# Side-chain substitutions in a minibinder against a Vibrio N-acetyltransferase

The target is an N-acetyltransferase from Vibrio, possibly a single domain of the protein, and the binder is an 89-residue miniprotein. Every structure and outcome here comes from computational prediction, and none has been checked by experiment.

Target sequence: MELELLEEKHFQSLFEFEKNNRDWFEQFVPPRPPSYESFASFRDITNSLIEQHEEGTGYFYVVVEDGEVIARANIIDVTDDECEIGYRVCQKWSGKGVASFAVKQLIEIARDELDLRLLTAKAATNNPASMRVLEKAEFVRVGQEKNAFVLNGKTLTLACYEKTLN

Starting binder: MDEEFAELKLRLLLKLAKATTPPEIRRVIKEAVEEAVELGFDAFELLQEAFYGIARIPRRYRDNPKARRIERELDRERDTKYDSIPIGD

Computed backbone of the complex, before any changes:
Amino acid sequence: MELELLEEKHFQSLFEFEKNNRDWFEQFVPPRPPSYESFASFRDITNSLIEQHEEGTGYFYVVVEDGEVIARANIIDVTDDECEIGYRVCQKWSGKGVASFAVKQLIEIARDELDLRLLTAKAATNNPASMRVLEKAEFVRVGQEKNAFVLNGKTLTLACYEKTLN
Amino acid sequence: MDEEFAELKLRLLLKLAKATTPPEIRRVIKEAVEEAVELGFDAFELLQEAFYGIARIPRRYRDNPKARRIERELDRERDTKYDSIPIGD
Repeated sequence: MELELLEEKHFQSLFEFEKNNRDWFEQFVPPRPPSYESFASFRDITNSLIEQHEEGTGYFYVVVEDGEVIARANIIDVTDDECEIGYRVCQKWSGKGVASFAVKQLIEIARDELDLRLLTAKAATNNPASMRVLEKAEFVRVGQEKNAFVLNGKTLTLACYEKTLN
Repeated sequence: MDEEFAELKLRLLLKLAKATTPPEIRRVIKEAVEEAVELGFDAFELLQEAFYGIARIPRRYRDNPKARRIERELDRERDTKYDSIPIGD
């Protein structure tokens, strides 16, 4: 599997990734808006996301296996010294080390390509698997955001993590 | 309806109406998201409600490049944050 910067050649596979895993992702985050139901509107939103590559404020990657997107991996809110990271693994590839691979790659990029010194991540407390991935990558829980969003009529808390890079 | 949330949404929409450049639109949105988090509100709901507030304006008043840019920037901020919540192992 390889981590690749998101570009137009990935859009069709990424669209299928979102469609095929909708029910899986909705267990953890609110549903995508209707714009994700057509490729044309999906392309427009995704082009808007990757404009951040040239702005230097965000970098969106995909993990590719056998020519197909199996995960998203992101660096966002980039400043001079820090950023936030995150990821989504498809259901089929969950429990197979893809999340840990993605996080390791993002750490290396943030340290070696972006020269950043602090990484943050915000994982929902209803998702202990993702909290565990971050903790194994030596992120440390430093706080929380209560009432961060609503899922299935319940408010969810985001656990806030940090990792210092040297 | 929570009056503090409705007031925050109204302030966001008014600031967006005054913004003139894409960087200014992005700054307004990020500041509103930060304020929502500080106040304990759902920032994703705020962004969605702002988007629908603009989309419901009659076409002759909103069908212009600025309104479409604002809608695009609201969607971008929401998706940037949602795409970054870790899912899976």

The binder rests its fourth helix against the target helix bearing Ser48, Leu49 and Glu51. Its C-terminal tail runs along target residues Tyr87 to Val89, making backbone hydrogen bonds. Its second helix supplies salt bridges, and the loop that follows meets target Phe149. Each variant is built on, and compared with, the best design so far, called the reference.

## Phenylalanine in place of Gly40

Gly40, in the loop after the binder's second helix, only grazes target Asn147. Phenylalanine here renders the binder far less potent in predicted binding. No reliable complex emerges; the loop may need glycine's flexibility or lack room for a ring.

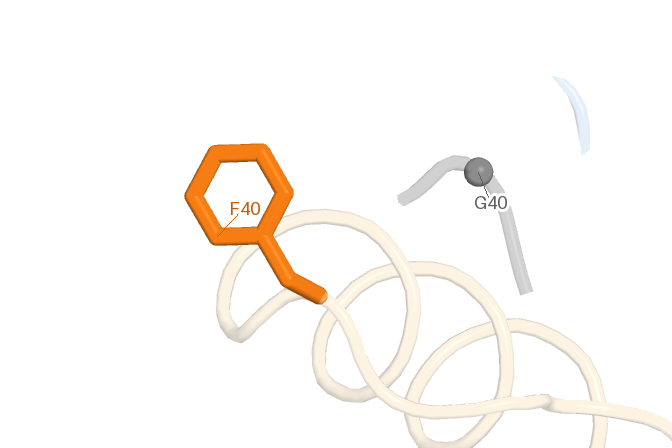
Phenylalanine in place of Gly40, overlaid on the reference pose, with the old side chain gray, the new one orange and no target residues (blue elsewhere) near enough to draw. Here and below, any dashes link polar atoms that lie close in one sampled model; some don't hold up in repeat predictions, and the text doesn't count them.

## Valine in place of Asp79

Asp79, on the binder's fourth helix, lies against target Tyr36 and hydrogen bonds to it. Applied to this binder, valine is predicted to benefit binding. It gives up the hydrogen bond but touches target Tyr36, Ile45 and Leu49, a hydrophobic patch that probably suits it better than a carboxylate. This variant becomes the reference.

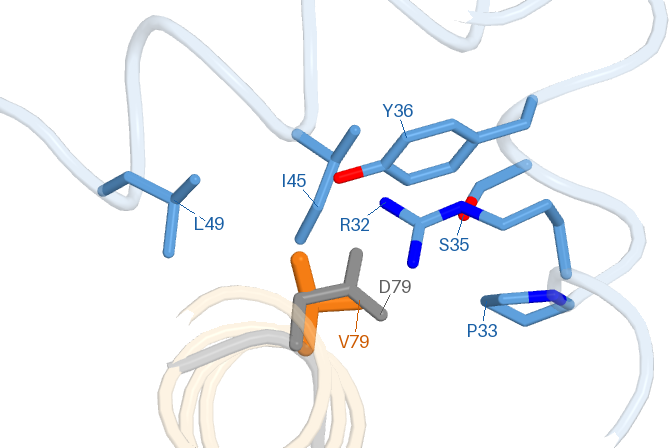
Valine in place of Asp79, with target Tyr36, Ile45 and Leu49.

## Leucine in place of Asp42 and Ser84, arginine in place of Pro86

The binder's Asp42 touches target Ala148 and Phe149. In its tail, Ser84 hydrogen bonds to target Asn74, and Pro86 sits against target Tyr87 and Ala123. With the three substitutions present, predicted binding appears greatly diminished. The binder finds no dependable placement, and the individual effects cannot be separated.

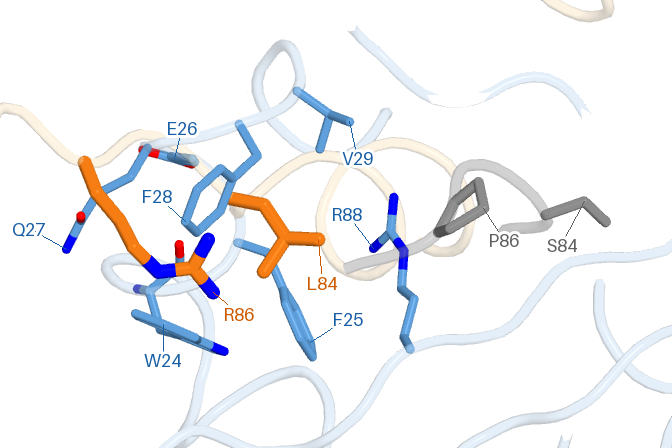
Arginine at 86 and leucine at 84, overlaid on the reference pose, with target Trp24, Phe25, Phe28 and Arg88.

## Arginine in place of Glu77

Glu77, on the binder's fourth helix, lies near the like charge of target Asp77. The arginine variant should, by prediction, bind far less tightly than the reference. No convincing pose forms, and the contacts do not explain why, since reversing the charge would seem to relieve a repulsion.

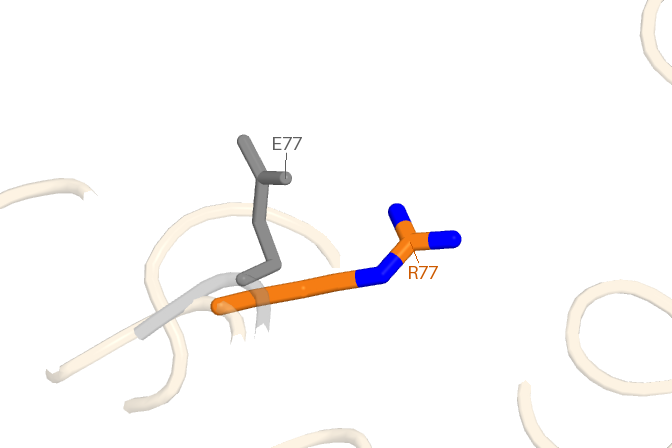
Arginine in place of Glu77, with no target residue near enough to draw.

## Tyrosine in place of Lys81, threonine in place of Ser84, glutamate in place of Ile87

The binder's Lys81 forms salt bridges with target Asp77 and Glu84, Ser84 bonds to target Asn74, and Ile87 nestles against target Phe25, Phe28 and Val29. Together the substitutions render the binder much less potent in modelled binding, with no trustworthy pose. Lost ion pairs or a charge among aromatic rings could each contribute.

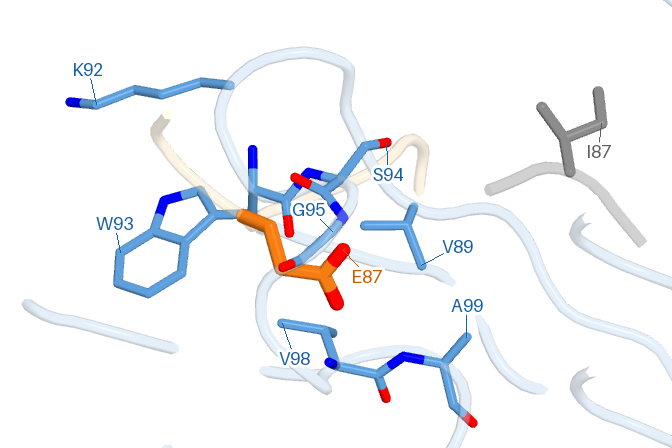
Glutamate in place of Ile87, overlaid on the reference pose, with target Val89, Trp93 and Val98.

## Lysine in place of Arg26

Arg26, on the binder's second helix, forms a salt bridge with target Glu55. Lysine is predicted to be strongly detrimental to binding. Yet the bridge survives, while binder Arg76 gains another with target Glu51 and binder Asp42 leaves target Ala148. These small shifts do not account for so large a loss.

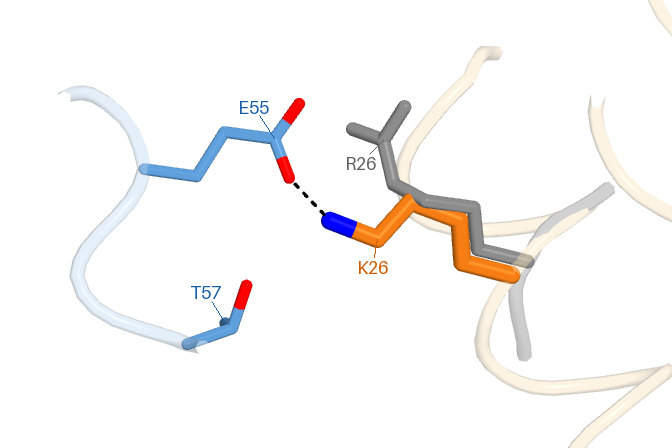
Lysine in place of Arg26, with target Glu55 and Thr57.

## Leucine in place of Lys30, tyrosine in place of Arg76, valine in place of Ile85

The binder's Lys30 pairs with target Asp77, its Arg76 pairs with target Glu55, and its Ile85 contacts target Val29 and Phe149. In the presence of these substitutions, computed binding appears sharply reduced. The pose is uncertain; removing two salt bridges while trimming a hydrophobic contact may be too much at once.

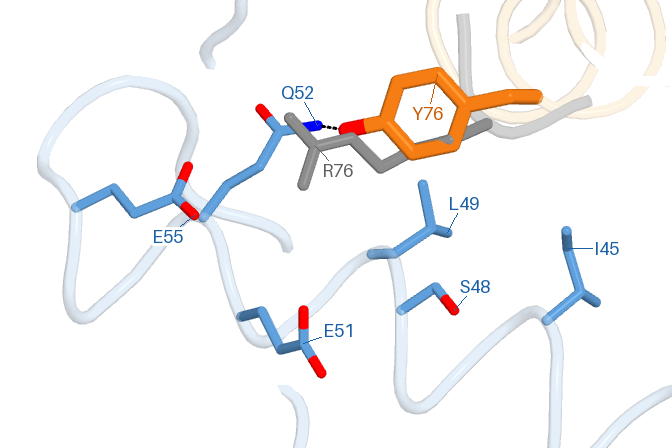
Tyrosine in place of Arg76, with target Ser48, Leu49, Gln52 and Glu55.

## Leucine in place of Lys30, isoleucine in place of Gly40, threonine in place of Ile85

Binder Lys30 and Ile85 hold the contacts just described, and Gly40 skims target Lys146 and Asn147. This variant is expected to bind much less tightly than the reference, and yields no credible complex. Filling position 40 is one suspect, given the phenylalanine result, but is not isolated here.

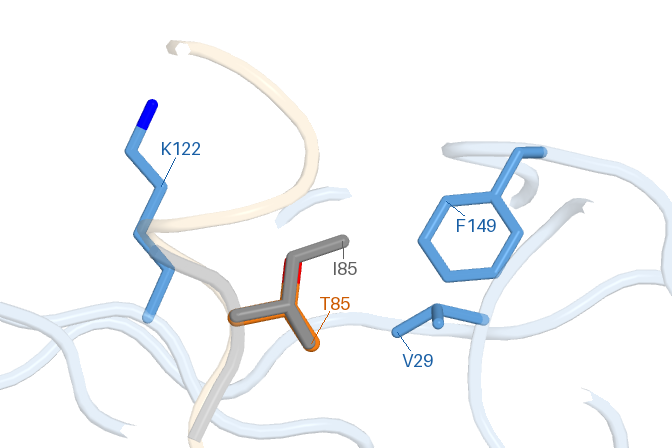
Threonine in place of Ile85, with target Val29, Lys122 and Phe149.

## Methionine in place of Asp42

Asp42 lies in the binder loop facing target Ala148 and Phe149. Methionine renders the binder far less potent in the prediction, leaving its placement unresolved. Although the neighbors are nonpolar, aspartate may be needed to shape the loop or cap the following helix.

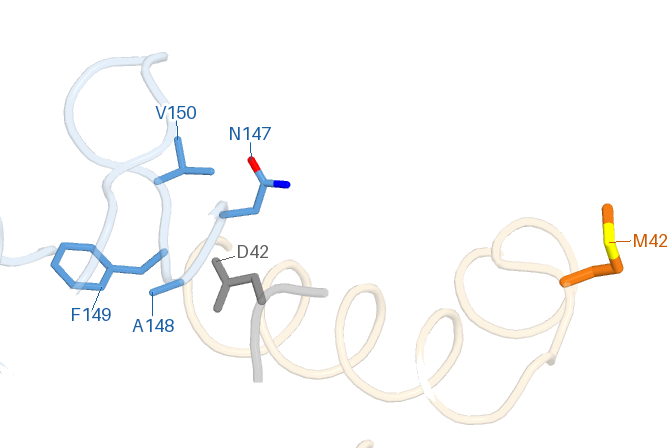
Methionine in place of Asp42, overlaid on the reference pose, with target Asn147 to Val150.

## Glutamine in place of Ile87

Binder Ile87 touches target Phe25, Phe28, Val29 and Arg88, and pairs its backbone with target Tyr87 and Val89. Glutamine is predicted to be neutral for binding. It keeps both phenylalanine contacts and the backbone bonds, which may matter more than the exact side chain. Elsewhere, binder Tyr82 gains contacts while Lys81 loses its salt bridges. The reference keeps isoleucine.

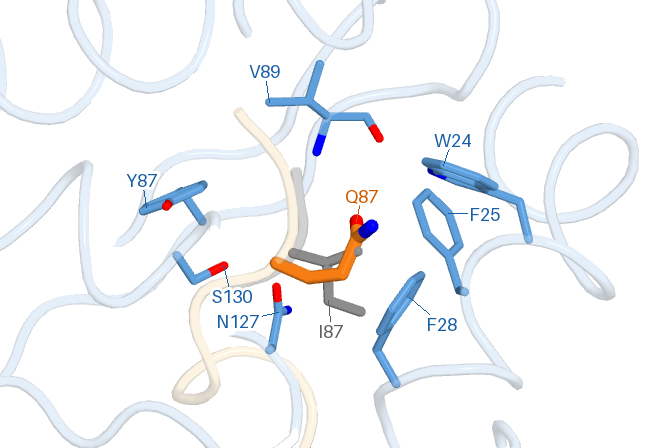
Glutamine in place of Ile87, with target Phe25, Phe28, Tyr87 and Val89.

## Serine in place of Gly40, histidine in place of Phe41, valine in place of Asp42

In this binder loop, Gly40 and Phe41 brush target Asn147, and Asp42 meets target Ala148 and Phe149. With all three replaced, predicted binding appears severely diminished. No settled pose results, consistent with a loop whose shape is easily disturbed.

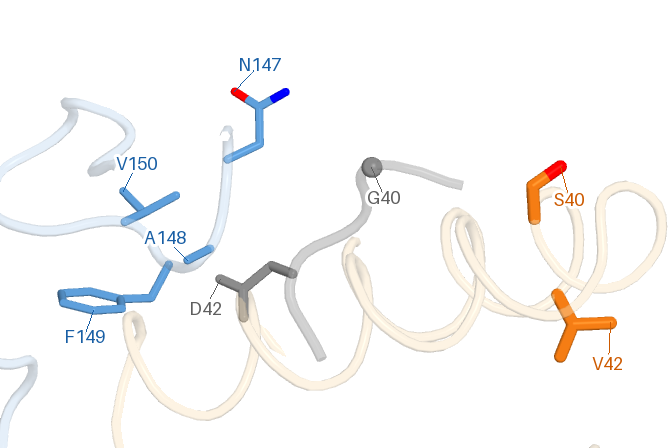
Valine at 42 and serine at 40, overlaid on the reference pose, with target Asn147 to Val150.

## Leucine in place of Arg76

Binder Arg76 stretches across target Ser48, Leu49 and Gln52 to pair with Glu55. The leucine variant is expected to bind less tightly than the reference. Leucine touches target Ile45, Ser48 and Leu49 but cannot make the salt bridge, and binder Asp42 loses its contacts with target Ala148 and Phe149. The site seems to reward arginine's reach and polar tip.

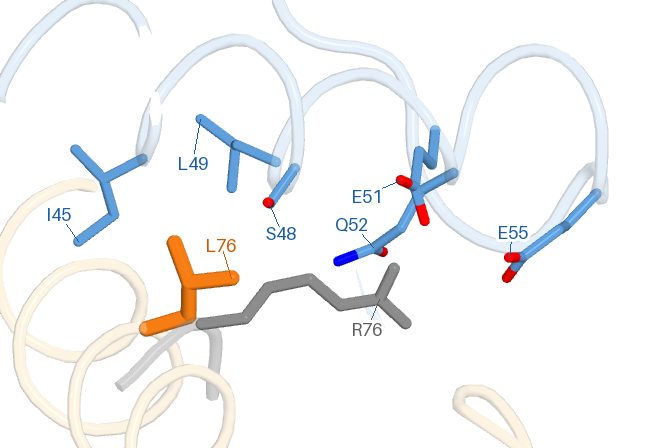
Leucine in place of Arg76, with target Ile45, Ser48, Leu49 and Glu55.

## Tyrosine in place of Arg26, leucine in place of Tyr52, valine in place of Ile87

Binder Arg26 pairs with target Glu55, Tyr52 on the third helix has no lasting target contact, and Ile87 adjoins target Phe25 and Phe28. The combination renders the binder much less potent in computed binding, without a reliable pose. Losing Arg26 is a plausible cause, given the lysine result, though the other substitutions may contribute.

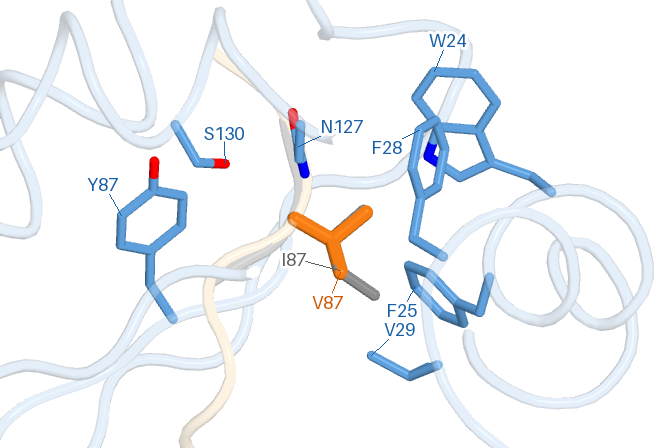
Valine in place of Ile87, with target Trp24, Phe25, Phe28 and Val29.

## Glutamine in place of Asp75

Asp75, on the binder's fourth helix, scarcely reaches target Ile45. Glutamine is predicted to be beneficial for binding. It settles against Ile45, and binder Tyr82 gains contacts with target Val29 and Arg32 and a hydrogen bond to the backbone of target Pro30. A longer, uncharged side chain probably fits this nonpolar neighbor better. The variant becomes the reference.

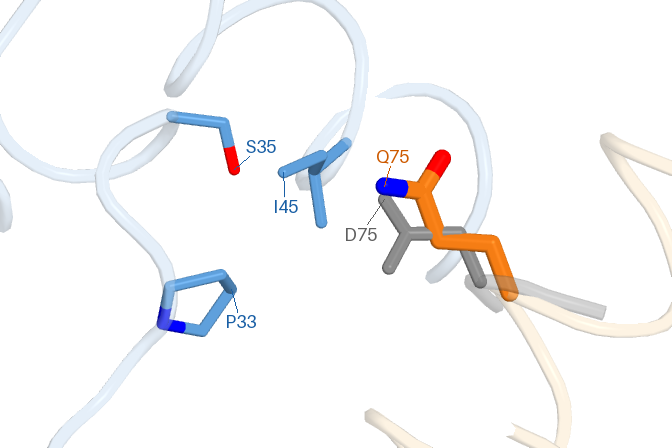
Glutamine in place of Asp75, with target Pro33, Ser35 and Ile45.

## Leucine in place of Gly40, histidine in place of Arg76, phenylalanine in place of Gly88

Binder Gly40 grazes target Lys146 and Asn147, Arg76 pairs with target Glu55, and Gly88 makes a backbone hydrogen bond to target Tyr87. In the presence of these substitutions, modelled binding appears greatly weakened, and the pose is undetermined. Positions 40 and 76 have each proved sensitive alone, so the effect of phenylalanine at 88 remains unknown.

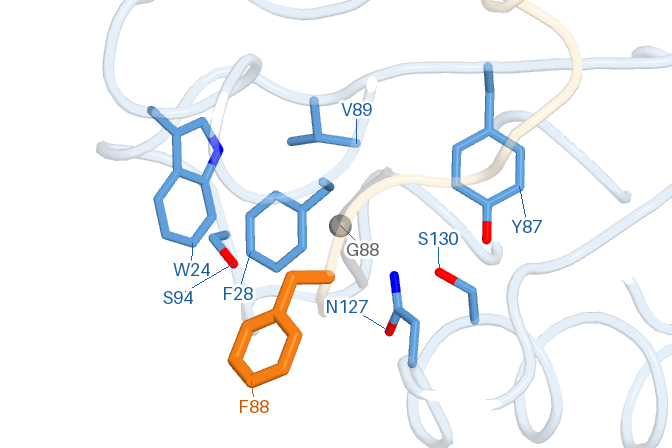
Phenylalanine in place of Gly88, with target Trp24, Phe28, Tyr87 and Ser130.

## Phenylalanine in place of Arg72, methionine in place of Arg78, alanine in place of Pro86

On the binder's fourth helix, Arg72 touches target Ser48 and pairs with Glu51, while Arg78 has no steady partner. Binder Pro86 lies against target Tyr87 and Ala123. This variant should bind more tightly than the reference, according to the prediction.

Phe72 covers target Asp44, Ile45 and Ser48, and Met78 reaches target Pro33. Ala86 touches target Tyr87 and Leu134 and forms a backbone hydrogen bond with target Lys122, perhaps using the amide hydrogen that proline lacks. Binder Arg26 trades target Glu55 for a hydrogen bond to Ser48. No single substitution can be credited, and all three are carried forward.

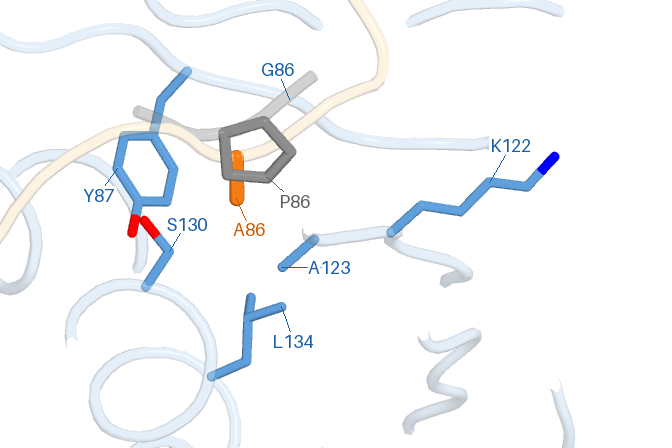
Alanine in place of Pro86, with target Tyr87, Lys122, Ser130 and Leu134.

## The resulting design

This last variant is the best overall, carrying Phe72, Gln75, Met78, Val79 and Ala86. Its interface is confidently modelled, and its predicted binding far exceeds that of the starting design.

Final binder: MDEEFAELKLRLLLKLAKATTPPEIRRVIKEAVEEAVELGFDAFELLQEAFYGIARIPRRYRDNPKARRIEFELQREMVTKYDSIAIGD

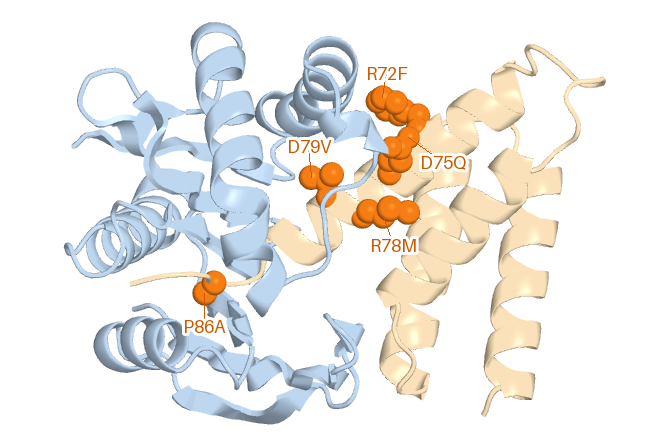
The final complex, with the target pale blue, the binder pale orange and the side chains that differ from the start as orange spheres.

## What the target wants from a binder

The predictions favor uncharged side chains where the fourth helix meets target Pro33, Tyr36 and Ile45: valine at 79, glutamine at 75 and, supported only in combination with Ala86, phenylalanine at 72 and methionine at 78. They also favor keeping arginine at 26 and 76, both of which finally hydrogen bond to target Ser48.

In the modelled tail, binder residues 85 to 88 make backbone bonds to the target, with Ile85 against target Val29 and Phe149, and position 87 accepts isoleucine or glutamine beside target Phe25 and Phe28. Binder Asp83, never varied, pairs with target Arg32, Arg72 and Arg88.

The predictions argue against bulk at Gly40, hydrophobic replacements for Asp42 and arginine at binder position 77. Even a substitution that preserves charge, or one that seems to remove a repulsion, can carry a large predicted cost.